The target is a DUF2513 domain-containing protein from Alphaproteobacteria. Its site is a mostly helical surface that mixes hydrophobic side chains with positively charged ones.

Target sequence: MKNDVELTKTILRKIRDRADTSPKELQIEGFDPELVARHVERLHDDGLIVGTRFRTYDSPADRVLVRDLTTDGHLFLNAIETGDVWARIKAALSPSEIGSISLRELGDIARELASKAIKKKMGLD

The binder is a 115-residue nanobody, which starts as: EVQLVESGGGLVQAGESLRLSCAASGSDLSDGLWGWYRQPPGKQREGVAAILNPALIEYAESVKGRFAISKANAKNTVYLQMNSLRPEDTAVYYCKVAHRGVDYWGQGTQVTVSS

Predicted starting complex, target first:
Amino acid sequence: MKNDVELTKTILRKIRDRADTSPKELQIEGFDPELVARHVERLHDDGLIVGTRFRTYDSPADRVLVRDLTTDGHLFLNAIETGDVWARIKAALSPSEIGSISLRELGDIARELASKAIKKKMGLD
Amino acid sequence: EVQLVESGGGLVQAGESLRLSCAASGSDLSDGLWGWYRQPPGKQREGVAAILNPALIEYAESVKGRFAISKANAKNTVYLQMNSLRPEDTAVYYCKVAHRGVDYWGQGTQVTVSS
Repeated sequence: MKNDVELTKTILRKIRDRADTSPKELQIEGFDPELVARHVERLHDDGLIVGTRFRTYDSPADRVLVRDLTTDGHLFLNAIETGDVWARIKAALSPSEIGSISLRELGDIARELASKAIKKKMGLD
Repeated sequence: EVQLVESGGGLVQAGESLRLSCAASGSDLSDGLWGWYRQPPGKQREGVAAILNPALIEYAESVKGRFAISKANAKNTVYLQMNSLRPEDTAVYYCKVAHRGVDYWGQGTQVTVSS
């Protein structure tokens, strides 16, 4: 379950840091390609990345030729990179809960926690 | 060497507007948490506004609806638009950036609101 959380962040960072938006399949060193494909498909379905879906018989997940982050993808990544927000999500939700809610819903939770963290850190509460 | 330089302070009359700027140099801090604080005469420093990105903006209740924080990433600069100013807004205003575990502070700029 640690891999789902850290892998999602790693995927979004790699897409953000790309030099161009050429559609291509994403590979992450040290991770099972099937696991990466599953996470990328979830990110695409939840509107966090821009890409073209295609089917392969070799995989339980559809594959995605990734181009870029959407606006929501950028916002999600920024929220989970704020302070200890990702650690707080992991403390509040079990691994199965994180895996079962949509990434849009998880992004809403992350933004709420980021807002609370900002208020507390900056003395605005 | 990172430096934050505030500008735009001054003396204004109640009900007027003022725009503060804070420009960072020495490093790209555009992905940091930027904020404005103020220290009224004889009081402790208090938070005013903070921005991480356009979707994550927070204000102190006392300034909500009157002040607007914004950020120009290309200029490595944050702004505080201060409308409908009141004498109680009189303070030294400080810029702060929290970036990768390090807090950077500006020198402060005086804002004085006369009745």

Numbering runs sequentially along each chain, without an antibody scheme. Every structure and outcome here is a model's prediction, not an experimental result.

At the start, binder Leu33, Tyr37, Ala50 and Leu52 gather around target Ile118 and Met122. Binder Glu58 and Asp103 form salt bridges with target Lys119 and Lys121, respectively. Each round alters the current lead, the best design so far.

Round 1 combines Leu33Arg, Leu56Thr and Glu58Gln, which are likely detrimental to binding relative to the current lead. Leu33, in the CDR1 loop, lies against target Ile118, Lys121 and Met122. In CDR2, Leu56 touches target Arg111 and Ala114, and Glu58 pairs with target Lys119. The variant cannot be placed reliably, but losing two hydrophobic side chains and a salt bridge is a plausible cost.

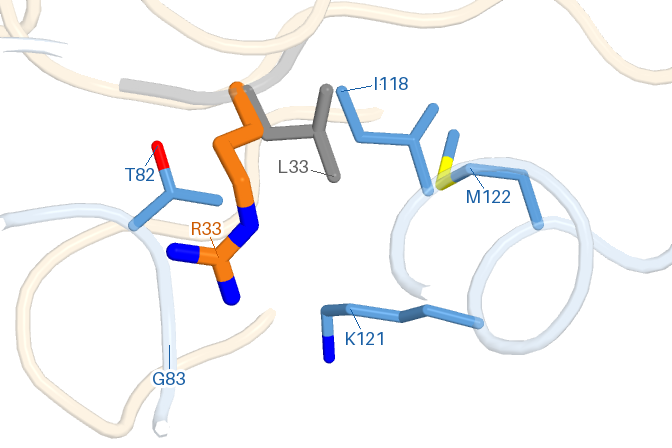
Leu33Arg overlaid on the earlier pose, with the old side chain gray, the new one orange, and target residues including Ile118, Lys121 and Met122 blue. Each close-up shows one of several predicted models, with close polar atoms joined by dashes; some don't hold up in repeat predictions, and the text doesn't count them.

Round 2 tries Ala50Met, Glu58Tyr and Asp103Glu. The short version: likely worse binding. Methionine may crowd target Met122, where the small Ala50 fits, and tyrosine cannot keep the salt bridge to target Lys119. With no trustworthy pose and three changes at once, the cause stays open.

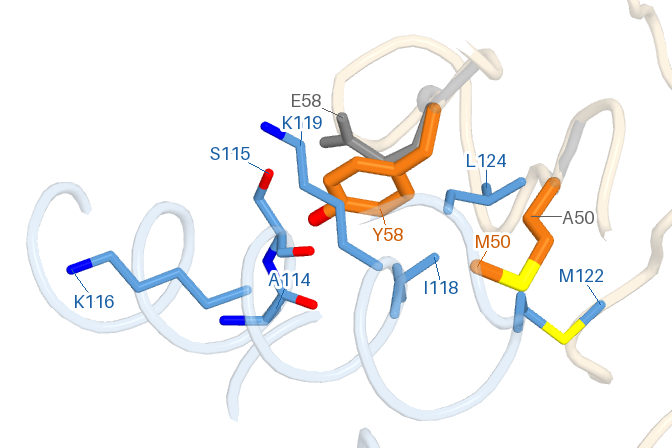
Glu58Tyr and Ala50Met overlaid on the earlier pose, near target Ser115, Ile118, Lys119 and Met122.

In round 3, after Gly35Ala and Leu56Glu, predicted binding deteriorates. Binder Gly35 only grazes target Met122, while Leu56 rests on target Arg111 and Ala114. Glutamate beside arginine looks attractive on paper, but no dependable pose supports that pairing. Lost packing or the added methyl at 35 could be responsible.

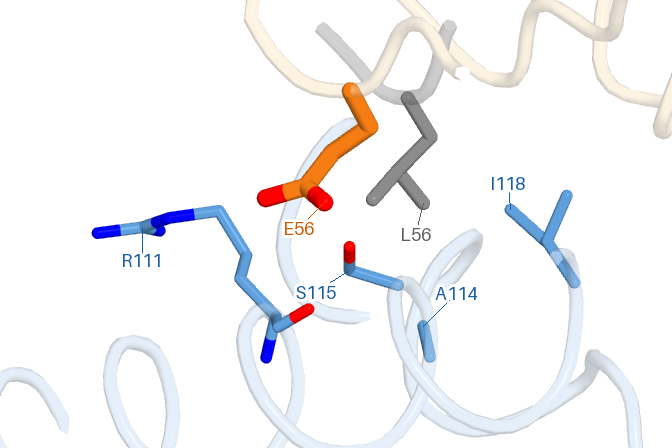
Leu56Glu beside target Arg111, Ala114, Ser115 and Ile118.

With round 4's Leu33Asp and Asp103Tyr in place, the modelled binder appears to underperform the current lead. Its placement is uncertain. Aspartate at 33 would put a charge against hydrophobic target Ile118 and Met122, where shedding water is costly, and tyrosine at 103, in CDR3, gives up the salt bridge to target Lys121.

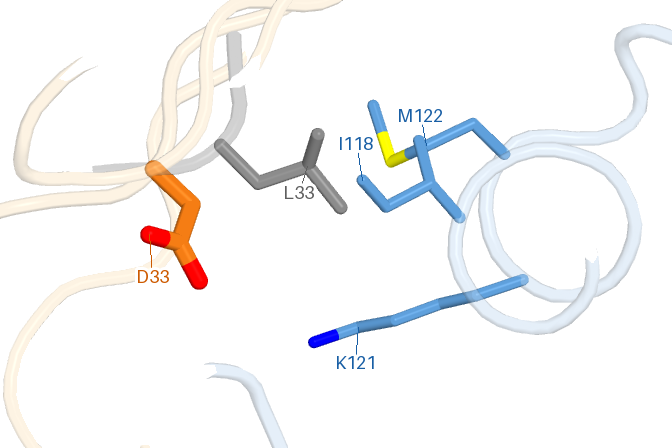
Leu33Asp beside target Ile118, Lys121 and Met122.

Round 5 brings Asn53Ile and Asp103Glu, which in silico should leave affinity about the same. Asn53, in CDR2, only brushes target Leu75 and Asn78, so it may have little to lose, and glutamate preserves the charge at 103. No reliable pose is available to check this, and the starting design remains the lead.

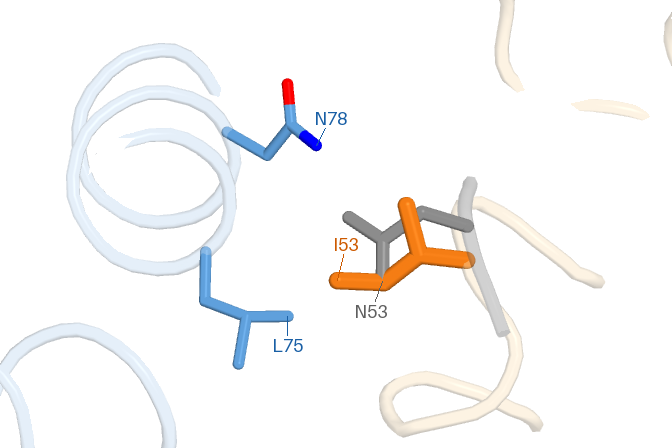
Asn53Ile beside target Leu75 and Asn78.

In round 6, Leu56Asp with Glu58Asp is predicted to leave the nanobody less able to bind. Binder Glu58 hydrogen-bonds to target Ser115 as well as pairing with target Lys119. Aspartate, one carbon shorter, may not reach them, and at 56 it removes hydrophobic surface. Both are inferences, since the new pose is unresolved.

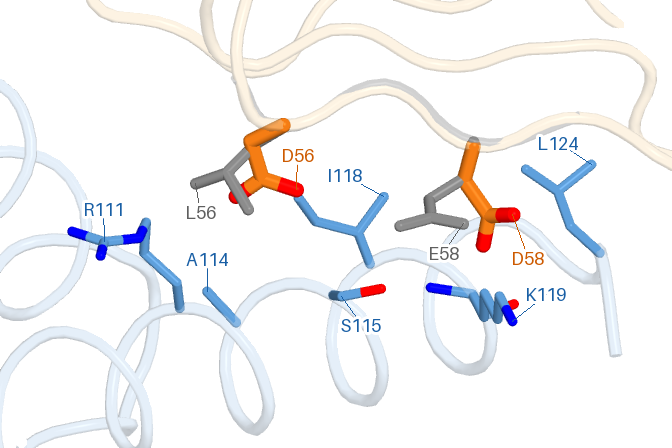
Glu58Asp and Leu56Asp overlaid on the earlier pose, near target Arg111, Ala114, Ser115 and Lys119.

Round 7's Leu56Trp and Lys96Ile are likely neutral for binding. Trp56 meets target Leu75 and Ile118 instead of Arg111 and Ala114. Ile96, in CDR3, keeps contact with target Met122 and removes a positive charge near target Lys121. Binder Tyr37 switches hydrogen-bond partners on the target backbone, while Ala55 and Glu58 lose some packing. Gains and losses may cancel, and neither change is kept.

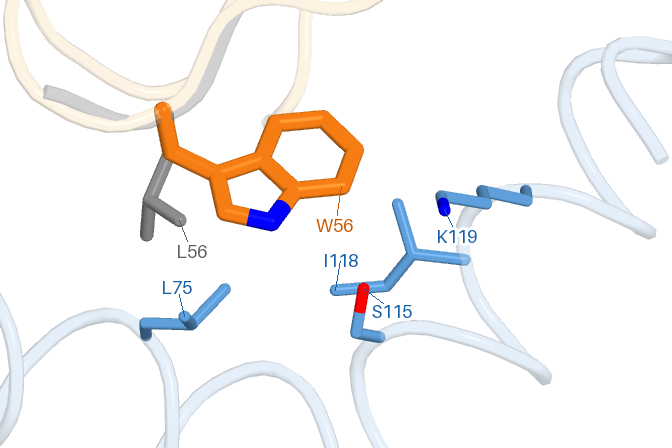
Leu56Trp, with the old binder overlaid on the new pose, near target Leu75 and Ile118.

Round 8 pairs Leu33Arg with Tyr59Phe. In short, binding is expected to be worse. Binder Tyr59 hardly reaches target Leu124, so suspicion falls on arginine, which would bring positive charge onto a hydrophobic patch beside target Lys121. The pose is uncertain, however, and Leu33Arg has not been tested alone.

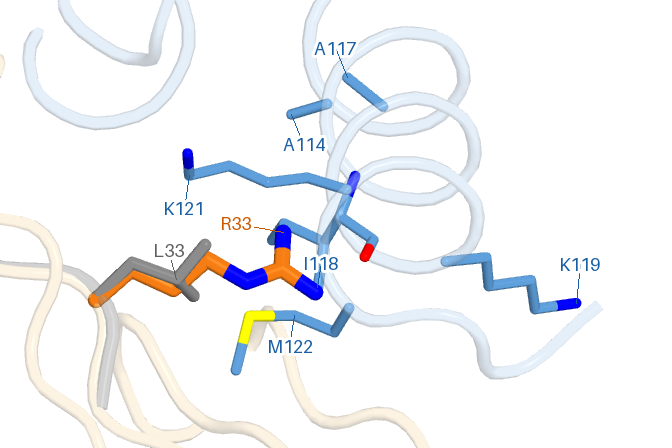
Leu33Arg overlaid on the earlier pose, near target Ile118, Lys119, Lys121 and Met122.

After round 9's Trp34Met and Leu52Tyr, computed binding remains comparable. Binder position 34 only skims target Met122 with either side chain. At 52, tyrosine keeps leucine's contact with target Thr82 but not with Ile118, apparently at little net cost. The lead is unchanged.

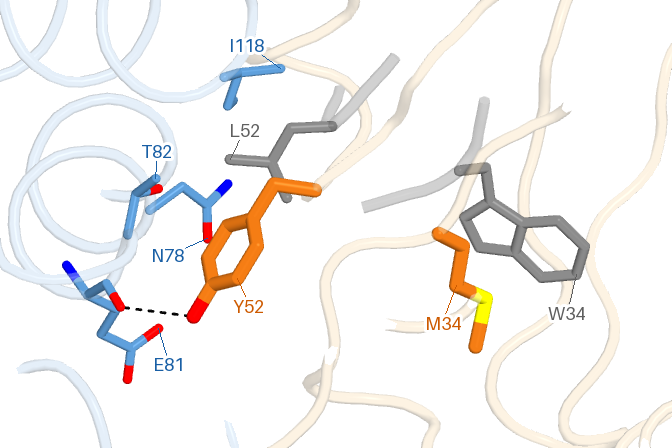
Leu52Tyr and Trp34Met with target Asn78, Glu81, Thr82 and Ile118.

With Asn53Asp, Arg100Ser and Gly101Glu in place in round 10, the binder is predicted to outbind the current lead. Where asparagine made only glancing contact, Asp53 settles against target Leu75 and hydrogen-bonds to target Asn78. CDR3 positions 100 and 101 have no lasting contact before or after. Each change also makes the binder more negative, which may suit this basic site. All three carry forward.

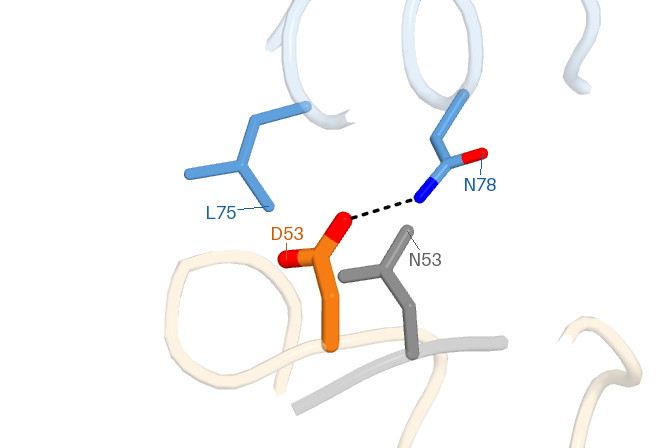
Asn53Asp beside target Leu75 and Asn78.

Round 11 introduces Asp31Tyr and Leu33Tyr, which in silico should raise affinity. Previously unengaged, binder position 31 now lies against target Thr71, His74 and Leu75, with a backbone hydrogen bond to Asn78. Tyr33 spans target Asn78, Thr82, Ala114 and Ile118. The two CDR1 rings plausibly help by covering more helical surface.

The pose also shifts. Binder Gly47 gains a backbone-to-backbone hydrogen bond with target Met122, and Ser100 bonds to target Arg16, while Asp53 loses its recent contacts. Both changes join the lead.

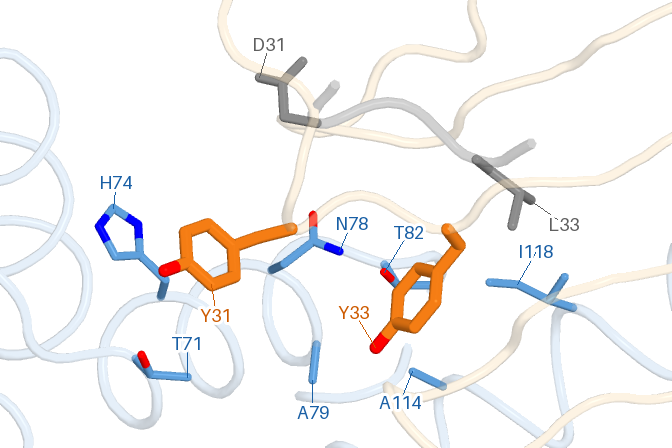
Leu33Tyr and Asp31Tyr with target Thr71, His74, Asn78, Thr82, Ala114 and Ile118.

Round 12's Tyr33Phe and Glu101Arg are expected to leave the binder far less able to bind. In the current lead, Glu101 now forms salt bridges with target Lys9 and Arg13. Arginine breaks both and sets a like charge beside target Arg13. Phe33 retains all of tyrosine's packing partners and adds target Ala79, so the charge reversal is the likelier cause, though it is not isolated.

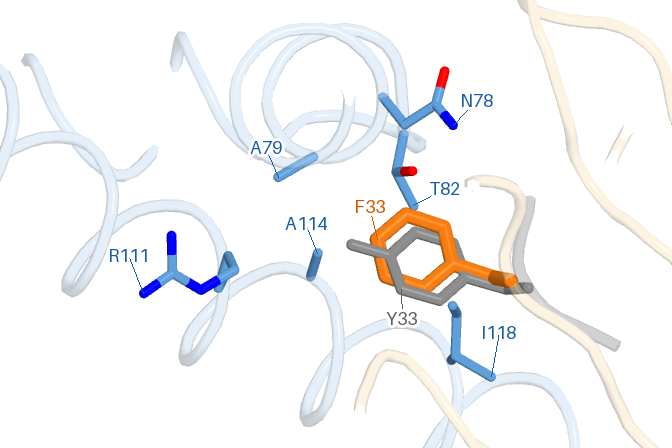
Tyr33Phe among target Asn78, Ala79, Thr82, Ala114 and Ile118.

Round 13 makes Ala98Trp and Asp103Glu, predicted to be beneficial for binding. Ala98, in CDR3, scarcely meets target Asn78, whereas tryptophan reaches target Ile118 and Met122, although binder Tyr33 loses contact with Asn78. Glu103 keeps the salt bridge to target Lys121. The added hydrophobic burial seems the better explanation, and both changes are kept.

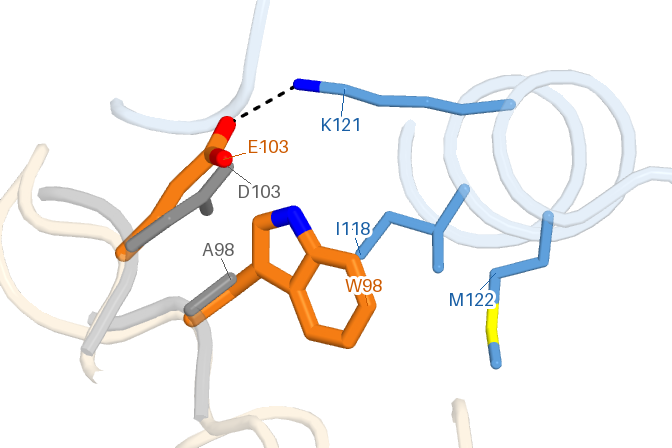
Ala98Trp and Asp103Glu beside target Ile118, Lys121 and Met122.

Round 14 tests Asp53Ser and Tyr59Glu. The short version: likely no change in binding. Binder Asp53 by now pairs with target Arg111, a contact that serine loses, while position 59 stays at the fringe by target Leu124. An unfavorable approach of binder Glu101 to target Glu81 also disappears, so the salt bridge may be dispensable or its loss offset. The lead stands.

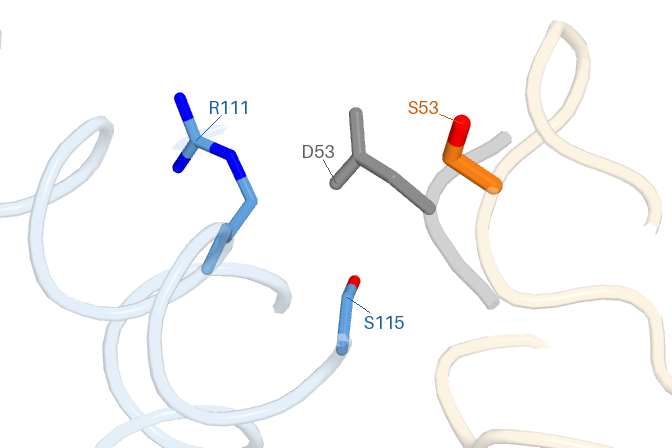
Asp53Ser beside target Arg111 and Ser115.

In round 15, after Ala55Gly, Glu58Tyr and Ser100Gly, predicted binding improves. Position 55 makes no persistent contact either way. Tyr58 still lies against target Lys119 and Leu124 but lacks the salt bridge, and Gly100 gives up hydrogen bonds to target Arg16 and Asn78. In return, binder Tyr33 gains target Ala79, and Glu101 no longer sits close to target Glu81.

These contacts do not readily explain the gain. Glu58Tyr was also part of round 2's weaker variant, so the surrounding changes may matter. All three carry forward.

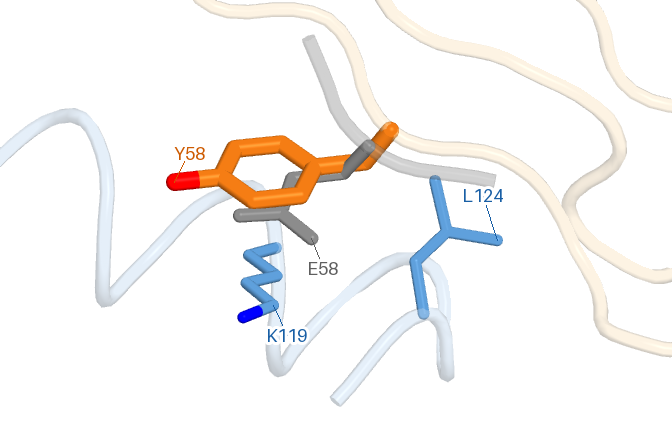
Glu58Tyr beside target Lys119 and Leu124.

With round 16's Leu56Arg, Gly100Gln and Glu103Tyr in place, the modelled binder appears to fall far below the current lead. Leu56 had only grazed target Ser115, but arginine brings a like charge near target Arg111. Gln100 touches target Arg16, and Tyr103 trades the salt bridge with target Lys121 for a hydrogen bond and packing. Binder Trp98 also leaves target Met122 and gains Thr82. Poorer charge matching probably contributes, and the changes are dropped.

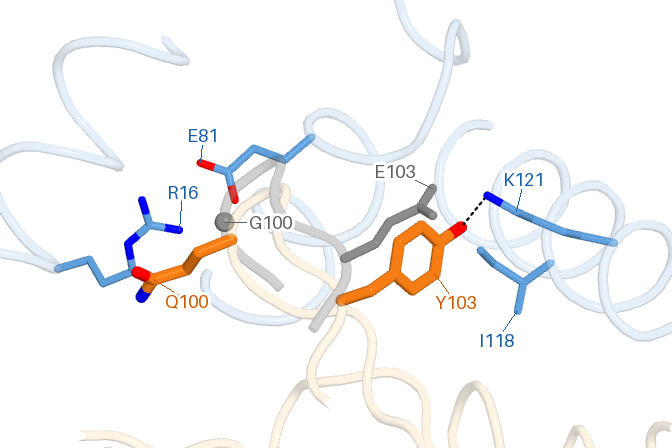
Gly100Gln and Glu103Tyr with target Arg16, Glu81, Ile118 and Lys121.

The best design is round 15's, which accumulates the changes of rounds 10, 11, 13 and 15. It is predicted to bind far better than the start, with a confidently modelled interface.

Final sequence: EVQLVESGGGLVQAGESLRLSCAASGSDLSYGYWGWYRQPPGKQREGVAAILDPGLIYYAESVKGRFAISKANAKNTVYLQMNSLRPEDTAVYYCKVWHGEVEYWGQGTQVTVSS

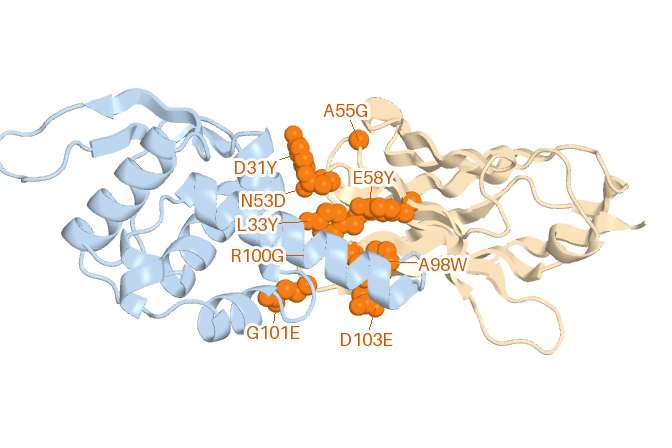
The whole final complex, with the target pale blue, the binder pale orange, and side chains that differ from the start as orange spheres.

The predictions favor a binder with large aromatic side chains on this target's helices: Tyr31 on target Thr71, His74 and Leu75, Tyr33 across target Ala79, Thr82, Ala114 and Ile118, and Trp98 on target Ile118 and Met122. Binder Tyr37, Ala50 and Leu52 complete that packing, and Tyr58 covers target Lys119 and Leu124. Around this core, they favor acids facing the target's basic residues, chiefly Glu101 toward target Lys9 and Arg13, and aspartate or glutamate at 103 toward target Lys121. The acid at 53 seems less essential.

They disfavor a charge at binder position 33, polar or charged replacements at 56, arginine at 101, and loss of the acid at 103. Because every round combines several changes, these preferences remain inferences about the individual positions.